Substitutions in a nanobody against an I36 peptidase inhibitor

The target is a protein of peptidase inhibitor family I36, from Actinomycetes.

Target sequence: MRVSTALAGFTAAAGLIGLTAVPASAAPYDDCRGLQLVCVFEHPDHGGLAVWTGAEDGTYRINYRTRTTGSNVVNSSSSFAHIKAYSGGKSCYVYPGREANLPGGINDNIGQIVITNWNGGLPAC

Starting nanobody, numbered sequentially along the chain: QLQLVESGGGLVQAGGSMRLSCAASRNVINYLVGWHRQAPGKQRELVAKILRRRTFYADSVKGRFTISRDNTKNTVYLQMNSLKVEDTAVYYCAAVEIGGAEFYWGQGTQVTVSS

Predicted structure:
């Protein structure tokens, strides 16, 4: 498991002026939301590691690792995220600010993600 | 591993200006780099982010703050103008490679705006 560490500074007194206790970044979920990204996680309910992130509107083909491990999408962006299966033709969307575990046919089978300003006429994930 | 170090914080009078720097240990051309802030008792919030030439600003800072990057110095800047007491916070730099999933954060730098 990879853990990204962030340090937050506080001004403190008591002989060590400027001493900061900076909490490590605890979870990829909090990092995803903090940067307002679309993120794919390897396990349901944002479990495990993030395996893909997207930041801008666009169409993204998904590599083999994310395709075969992606199980959950956290959409912390202000855009819709369309999650399209690699095979089998299924697609669904995740609304801005929402999270979804991917349904059968898309779970572990992600082919493409589209970040855009509408739901694409798709069912919700 | 990518290391990020913020600098440039300090005390400034309301209405003043300040520039923060986020120095990266290697080039960040393909990274989304963002500035966040956390005021006492509040949740951390995104202030601005930059990916290549595209920028985003929170509504509360739009028109006053400018994010920019100098790829020759591996540094991302936050120019803060017309500062308000409400801008008082610890400012953090964060980065993630697009298409990747590993997040990096700096240690933070304190900005205090006095009235």
């Amino acid at each position: 498991m990879r853990v990204s560490t962030a340090l937050a500074g506080f001004t403190a007194a008591a002989g060590l002026i400027g001493l900061t206790a900076v909490p490590a970044s605890a979870a990829p979920y909090d990092d995803c939301r903090g940067l307002q990204l679309v993120c794919v996680f390897e396990h349901p309910d944002h479990g495990g590691l993030a395996v893909w992130t997207g930041a801008e509107d666009g169409t993204y083909r998904i590599n083999y690792r994310t395709r075969t491990t992606g199980s959950n999408v956290v959409n912390s962006s202000s855009s819709f995220a369309h999650i399209k299966a690699y095979s089998g033709g299924k697609s669904c969307y995740v609304y801005p600010g929402r999270e979804a575990n991917l349904p059968g046919g898309i779970n572990d089978n992600i082919g493409q993600i589209v970040i855009t300003n509408w739901n694409g006429g798709l069912p919700a994930c | 591993q990518l290391q990020l170090v913020e600098s440039g914080g300090g005390l400034v009078q309301a209405g003043g200006s300040m520039r923060l720097s986020c120095a990266a240990s290697r080039n960040v051309i393909n990274y989304l780099v963002g500035w966040h802030r956390q005021a006492p008792g509040k949740q951390r919030e995104l202030v601005a982010k930059i990916l290549r030439r595209r920028t985003f600003y929170a509504d509360s800072v739009k028109g006053r703050f400018t994010i920019s990057r100098d790829n020759t110095k591996n540094t991302v800047y936050l120019q803060m103008n017309s500062l308000k007491v409400e801008d008082t916070a610890v400012y953090y730099c964060a980065a993630v490679e697009i298409g990747g999933a590993e997040f990096y954060w700096g240690q933070g730098t304190q900005v205090t705006v006095s009235s």

Every structure and binding outcome here is a computed prediction, with no experimental measurement behind it.

1. We begin by modifying the binder through p.Ile98Leu, in CDR3, and its predicted affinity for the target holds about steady. Isoleucine only grazes the target's Thr53 and Ala55, and leucine finds no lasting contact. The binder's Leu32 also loses its packing against target Leu37, at no evident cost. The starting design remains our baseline, the best design so far, on which the next substitution is made.

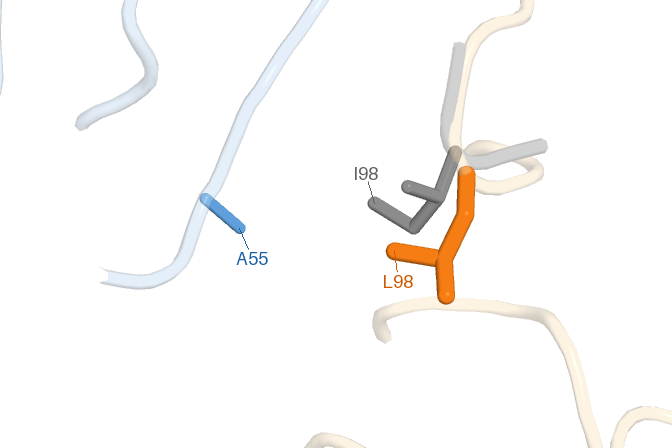
The p.Ile98Leu site with target Ala55, showing the old side chain in gray, the new one in orange and the target in blue. These views use one predicted model apiece and draw its polar contacts as dashes; only those that persist from model to model count as bonds in the text.

2. Versus the baseline, the p.Glu102Tyr variant is predicted to be about an equally good binder. This CDR3 glutamate just brushes the target's Arg2, and tyrosine has no steady partner. The pose shifts and binder Trp105 comes to rest against target Asp31, but the larger ring itself seems to have nothing to work with. We keep Glu102.

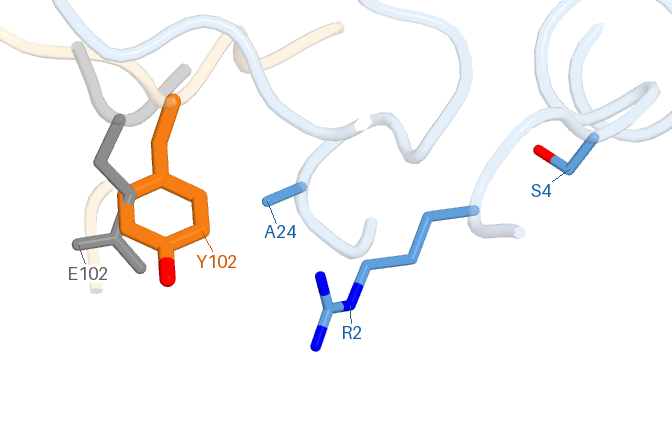
The p.Glu102Tyr site with target Arg2, Ser4 and Ala24.

3. The next mutant is p.Gly100Met, also in CDR3, and its computed classification is affinity-enhancing. Glycine and methionine make the same backbone hydrogen bonds to Thr53, on a strand of the target. Elsewhere, binder Ile98 gains packing against target Gly54, while binder Leu32 loses it against target Leu37. Replacing a flexible glycine may steady the loop, though the direct contacts do not explain the gain. Met100 enters the baseline.

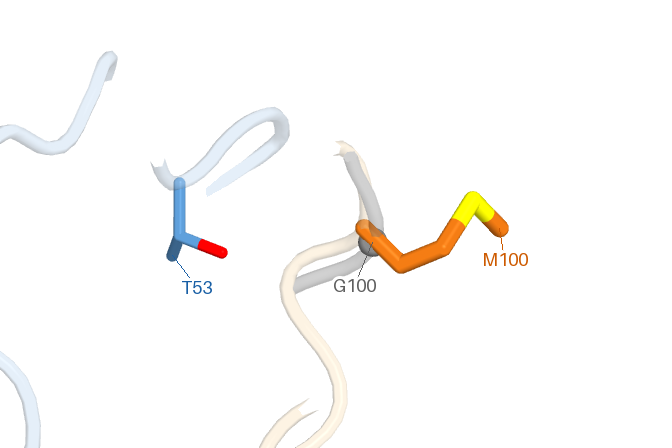
The p.Gly100Met substitution beside target Thr53.

4. According to the prediction, p.Arg54Leu makes the binder worse at holding the target. Both side chains at this CDR2 position lie against Glu56, in a target loop, so the contact survives while its chemistry changes. An acidic neighbor plausibly prefers a positive arginine to a hydrocarbon, and in the starting design these two residues do form a salt bridge. Arg54 stays.

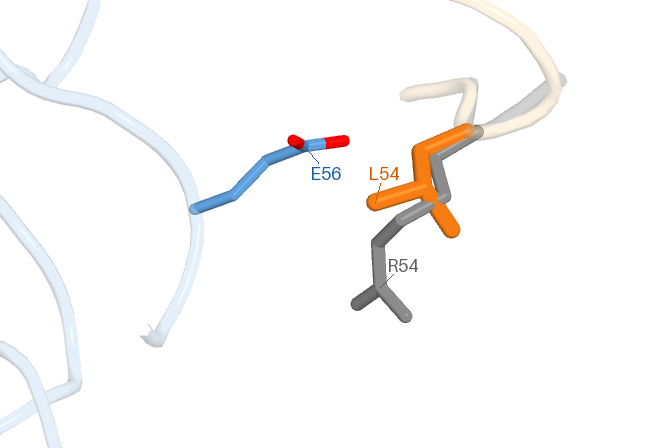
The p.Arg54Leu site with target Glu56, the old binder laid onto the new pose.

5. In the presence of p.Phe103Tyr, predicted binding to the target appears greatly diminished. This CDR3 phenylalanine nestles among the target's helical Asp31, Cys32 and Leu35, along with Leu37 and Thr53. With tyrosine, the binder cannot be placed reliably, so we have no new contacts to read. The only addition is a hydroxyl, which suggests a site with little tolerance for extra length or polarity. The baseline is unchanged.

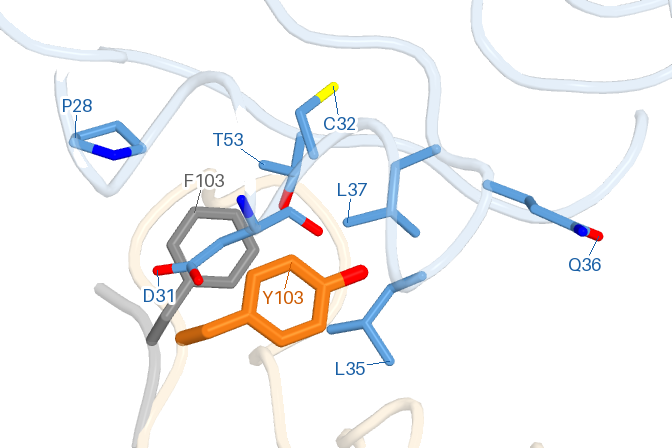
The p.Phe103Tyr variant laid onto the earlier pose, with target residues including Asp31, Cys32, Leu35, Leu37 and Thr53.

6. In the modelled complex, the p.Phe103Asp variant binds far less favorably than the baseline. No trustworthy arrangement of the two proteins emerges, so we reason from the phenylalanine's surroundings. Aspartate removes the ring that covers target Leu35 and Leu37, and would bring a negative charge near target Asp31. Both changes are likely to be costly, and we keep Phe103.

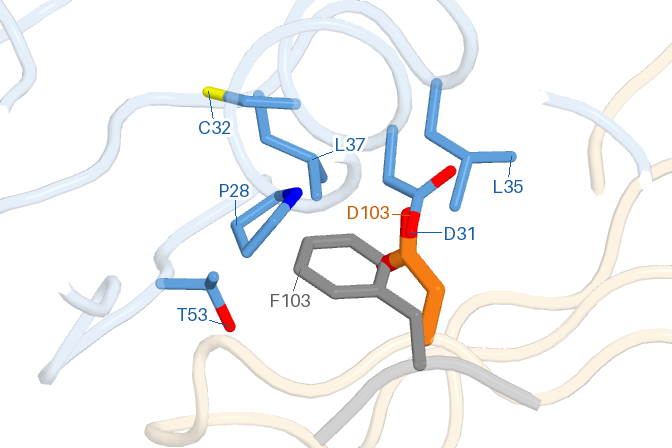
The p.Phe103Asp variant laid onto the earlier pose, with target residues including Asp31, Leu35 and Leu37.

7. It is through p.Leu32Val, in CDR1, that the binder is modified next, and its predicted affinity rises. In the baseline, leucine leans on the target's Leu35. Valine rests against target Leu37 instead, and the pose shifts. The shorter side chain is still hydrophobic, and it may let the binder settle more comfortably over this pair of leucines. Val32 is carried forward.

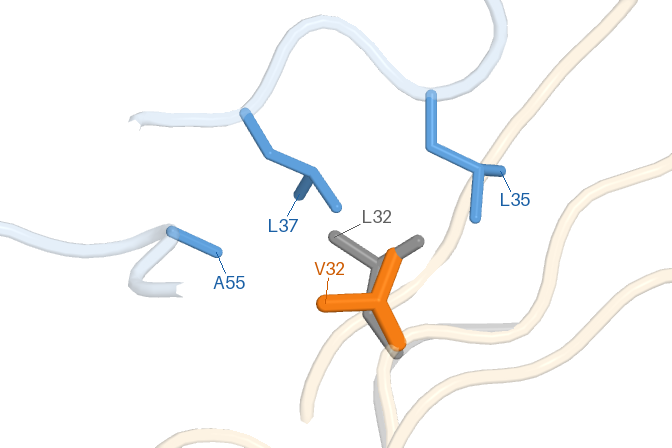
The p.Leu32Val site with target Leu35, Leu37 and Ala55, the old binder laid onto the new pose.

8. Versus the baseline, the p.Leu51Asp variant is predicted to be the stronger binder. This CDR2 leucine hardly reaches target Ala55 and Glu56, whereas aspartate sits against Glu56, bringing two negative charges together. That alone would ordinarily be unfavorable. But the pose shifts, and binder Arg53 gains a salt bridge to the same glutamate, so the benefit may be indirect. Asp51 joins the baseline.

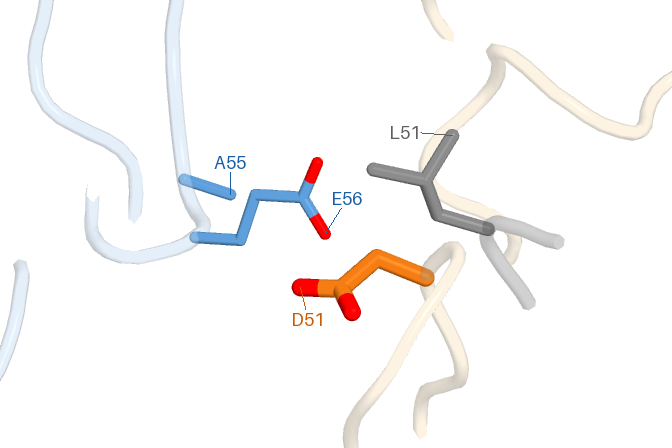
The p.Leu51Asp substitution beside target Ala55 and Glu56.

9. Our mutant at this step is p.Gly99Lys, in CDR3, and its computed classification is affinity-reducing. Lysine preserves the backbone hydrogen bond with target Thr53 and adds packing against target Trp52 and Tyr60. Binder Val96 also gains contact with target Leu35. These additions do not account for the decline; perhaps the loop needs a backbone shape that glycine adopts more easily. We retain Gly99.

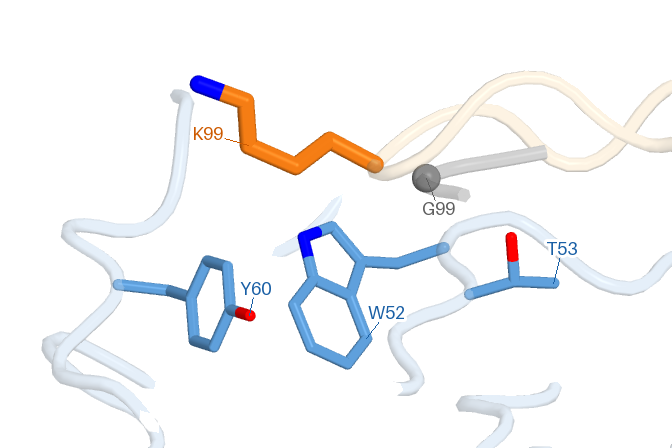
The p.Gly99Lys site with target Trp52, Thr53 and Tyr60.

10. According to the prediction, p.Phe103Leu makes the binder much worse at holding the target. Phenylalanine still reaches from target Asp31 and Cys32 across Leu35 and Leu37 to Thr53, while the leucine variant has no dependable placement. Since leucine is also nonpolar, hydrophobicity alone seems insufficient, and the size and flat shape of the ring probably matter. The substitution is dropped.

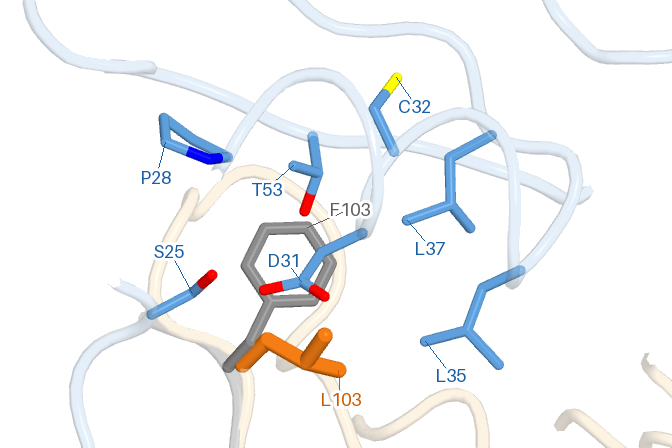
The p.Phe103Leu variant laid onto the earlier pose, with target residues including Cys32, Leu35, Leu37 and Thr53.

11. In the presence of p.Phe103Tyr, now on a baseline carrying Val32 and Asp51, modelled binding appears sharply diminished. The phenylalanine's seat against the target's helical residues, Leu37 and Thr53 again gives way to an uncertain complex. The changes in CDR1 and CDR2 apparently do nothing to accommodate the hydroxyl, and Phe103 remains.

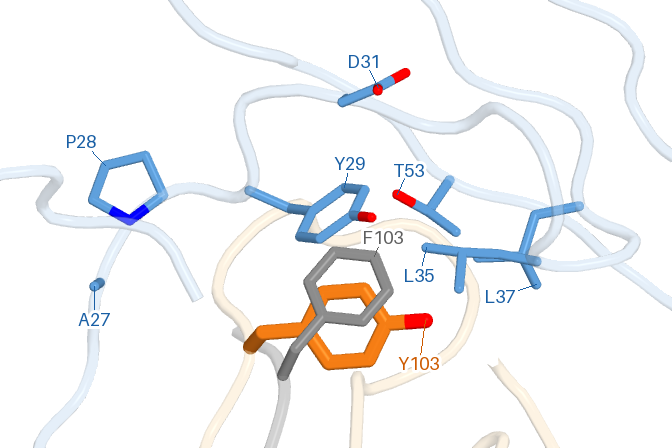
The p.Phe103Tyr site with target residues including Pro28, Asp31, Leu35, Leu37 and Thr53.

12. In the computed complex, the p.Phe56Trp variant binds more favorably than the baseline. Both aromatic residues at this CDR2 position lie against Gln36, in a target loop. Tryptophan offers a broader face, which may cover the glutamine better. Binder Arg53 also gains packing against target Glu56, so the benefit need not be wholly local. We carry Trp56 forward.

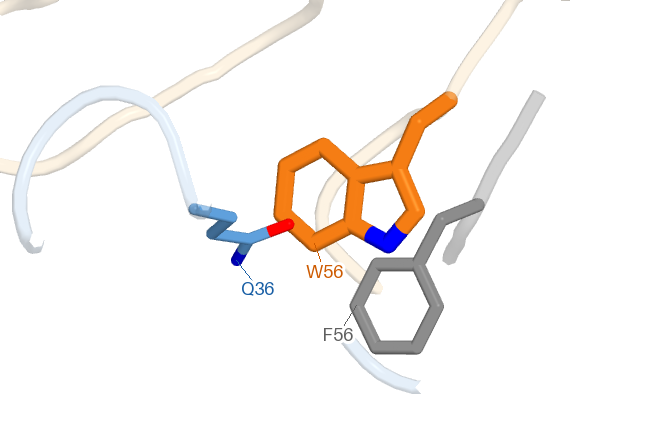
The p.Phe56Trp substitution beside target Gln36.

13. We modify the binder through p.Asp51Tyr, and its predicted affinity holds roughly steady. Tyrosine rests against target Glu56 without aspartate's like charge. Binder Glu97 gains a backbone hydrogen bond to target Thr53, and binder Ile98 meets target Gly54 and Ala55. In exchange, binder Arg53 loses its packing against Glu56, and binder Arg54 loses a salt bridge with target Asp57. The gains and losses may cancel, and a negative charge does not seem essential here. Asp51 stays.

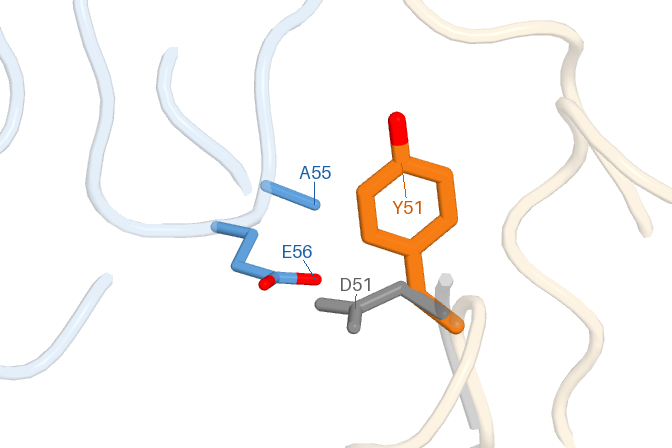
The p.Asp51Tyr site with target Ala55 and Glu56.

14. Versus the baseline, the p.Phe103Glu variant is predicted to be by far the weaker binder. Its position on the target is too uncertain for us to assign contacts. Glutamate reaches farther than aspartate, but it would still put a carboxylate where the ring meets target Leu35, Leu37 and the acidic Asp31, a likely mismatch in both shape and charge. We keep the phenylalanine.

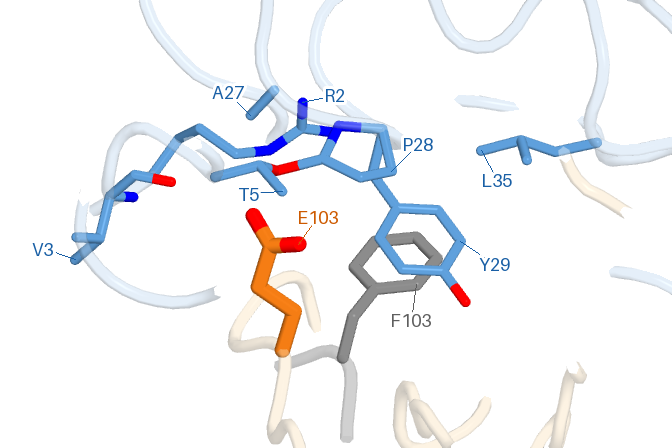
The p.Phe103Glu site with target residues including Arg2, Pro28, Tyr29 and Leu35.

15. The mutant here is p.Arg53Lys, in CDR2, and its computed classification is about affinity-neutral. Arginine both lies against target Glu56 and forms a salt bridge with it. Lysine keeps the packing but trades the bridge for a hydrogen bond to the backbone of target Asp57, while binder Arg52 moves against Glu56. Either positive side chain seems to suit this acidic loop. The baseline retains Arg53.

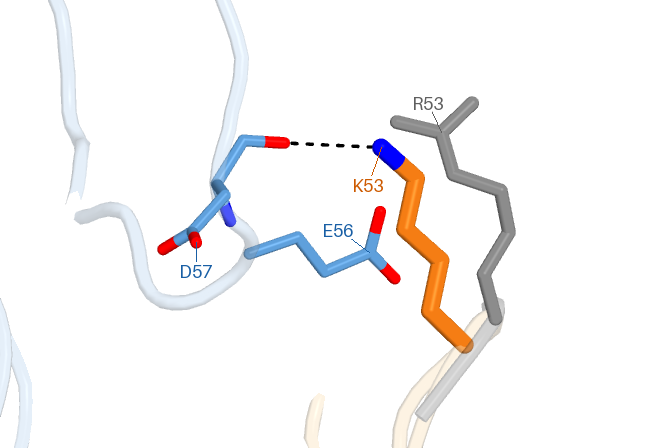
The p.Arg53Lys substitution beside target Glu56 and Asp57.

16. According to the prediction, p.Val96Ile makes the binder far worse at holding the target. This CDR3 valine only skims target Leu35, Leu37 and Thr53. Isoleucine packs against Thr53 and the pose shifts, bringing binder Arg52 against target Glu56 and binder Ile98 against target Tyr60. Meanwhile, binder His36 loses its hydrogen bond to the backbone of target Gly34, and binder Val32 and Arg53 lose their packing against target Leu37 and Glu56, respectively. One extra carbon may be enough to lever the binder out of position. Val96 stays.

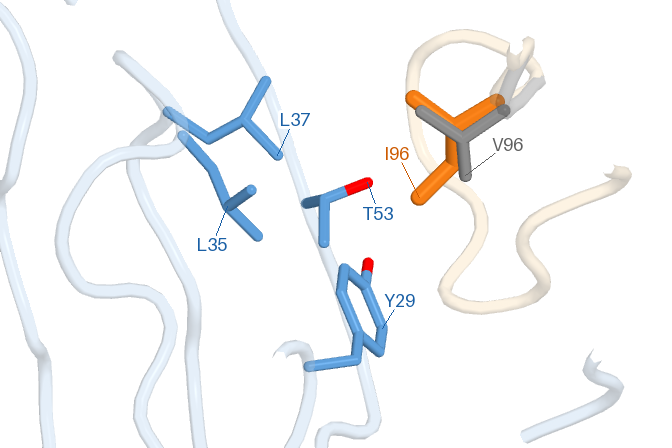
The p.Val96Ile site with target Tyr29, Leu35, Leu37 and Thr53.

17. In the presence of p.Gly34Leu, in the binder's CDR1, predicted binding appears greatly diminished. Neither residue does more than brush target Leu35, yet the pose moves. Binder His36 and Lys49 lose their hydrogen bonds to the backbone of target Gly34 and Leu35, and binder Arg53 no longer packs against target Glu56. New packing by binder Lys49, Arg52 and Ile98, against target Gln36, Glu56 and Tyr60 respectively, does not compensate. The added bulk probably prevents a close approach, so we keep the glycine.

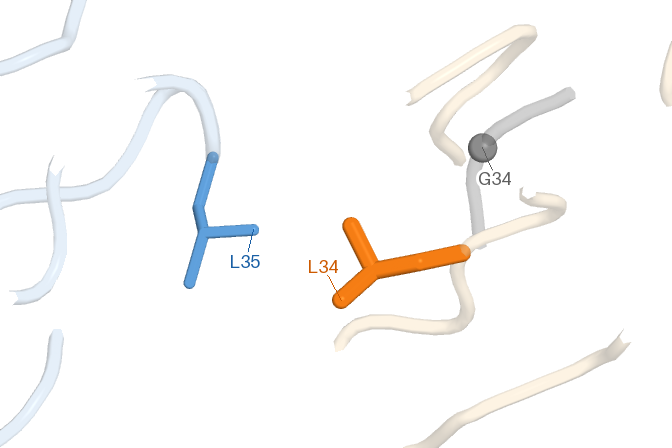
The binder's p.Gly34Leu substitution beside target Leu35.

18. In the modelled complex, the p.Arg52Pro variant binds more favorably than the baseline. This CDR2 arginine now makes only glancing contact with target Glu56, whereas proline sits against it. The pose shifts: binder Val32 adds contact with target Leu35, and binder Arg54 and Glu97 gain backbone hydrogen bonds to target Glu56 and Thr53, respectively. Arg54 gives up its salt bridge with target Asp57. Proline's restricted backbone may hold CDR2 in a shape that suits the target loop, and Pro52 is kept.

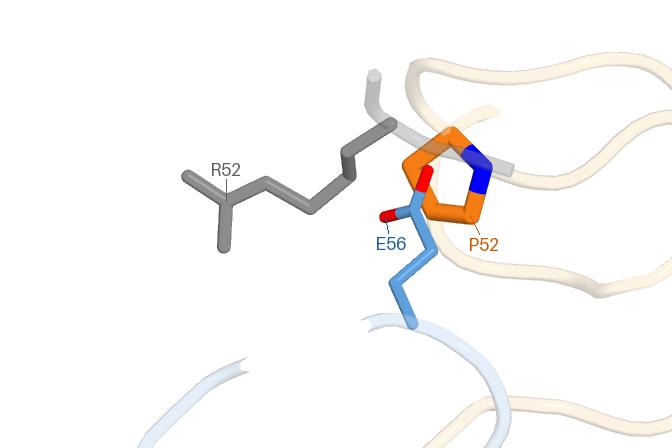
The p.Arg52Pro substitution beside target Glu56.

The best design overall carries p.Leu32Val/p.Leu51Asp/p.Arg52Pro/p.Phe56Trp/p.Gly100Met. It is predicted to bind far better than the starting design, and its interface is modelled with confidence.

Final sequence: QLQLVESGGGLVQAGGSMRLSCAASRNVINYVVGWHRQAPGKQRELVAKIDPRRTWYADSVKGRFTISRDNTKNTVYLQMNSLKVEDTAVYYCAAVEIGMAEFYWGQGTQVTVSS

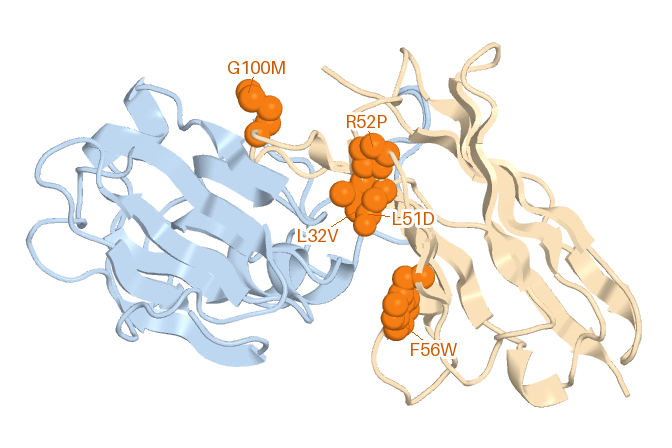
The whole final complex, with the target in pale blue, the binder in pale orange and the side chains that differ from the start as orange spheres.

So what does this target want from a binder? Above all, the predictions favor phenylalanine at binder position 103, set against target Asp31, Cys32, Leu35, Leu37 and Thr53. Tyrosine, leucine, aspartate and glutamate all fare far worse. Around the two target leucines, they favor compact binder residues: Val32, Gly34 and Val96. The larger alternative does worse at each, and at positions 34 and 96 it costs hydrogen bonding to the target's helical backbone, which binder His36 and Lys49 provide. A broad aromatic is favored at binder position 56, where tryptophan meets target Gln36.

At target Thr53, the modelled interface relies largely on the backbone of binder residues 97, 99 and 100, with glycine preferred over lysine at 99 and methionine over glycine at 100. Around target Glu56, the predictions favor a CDR2 with proline at 52, arginine or lysine at 53 and arginine over leucine at 54, while position 51 takes aspartate or tyrosine about equally well. Binder positions 98 and 102 tolerate the one substitution tried at each.

The predictions argue against replacing the binder's Phe103 ring, crowding the target's leucines, and judging a substitution only by the contacts it adds.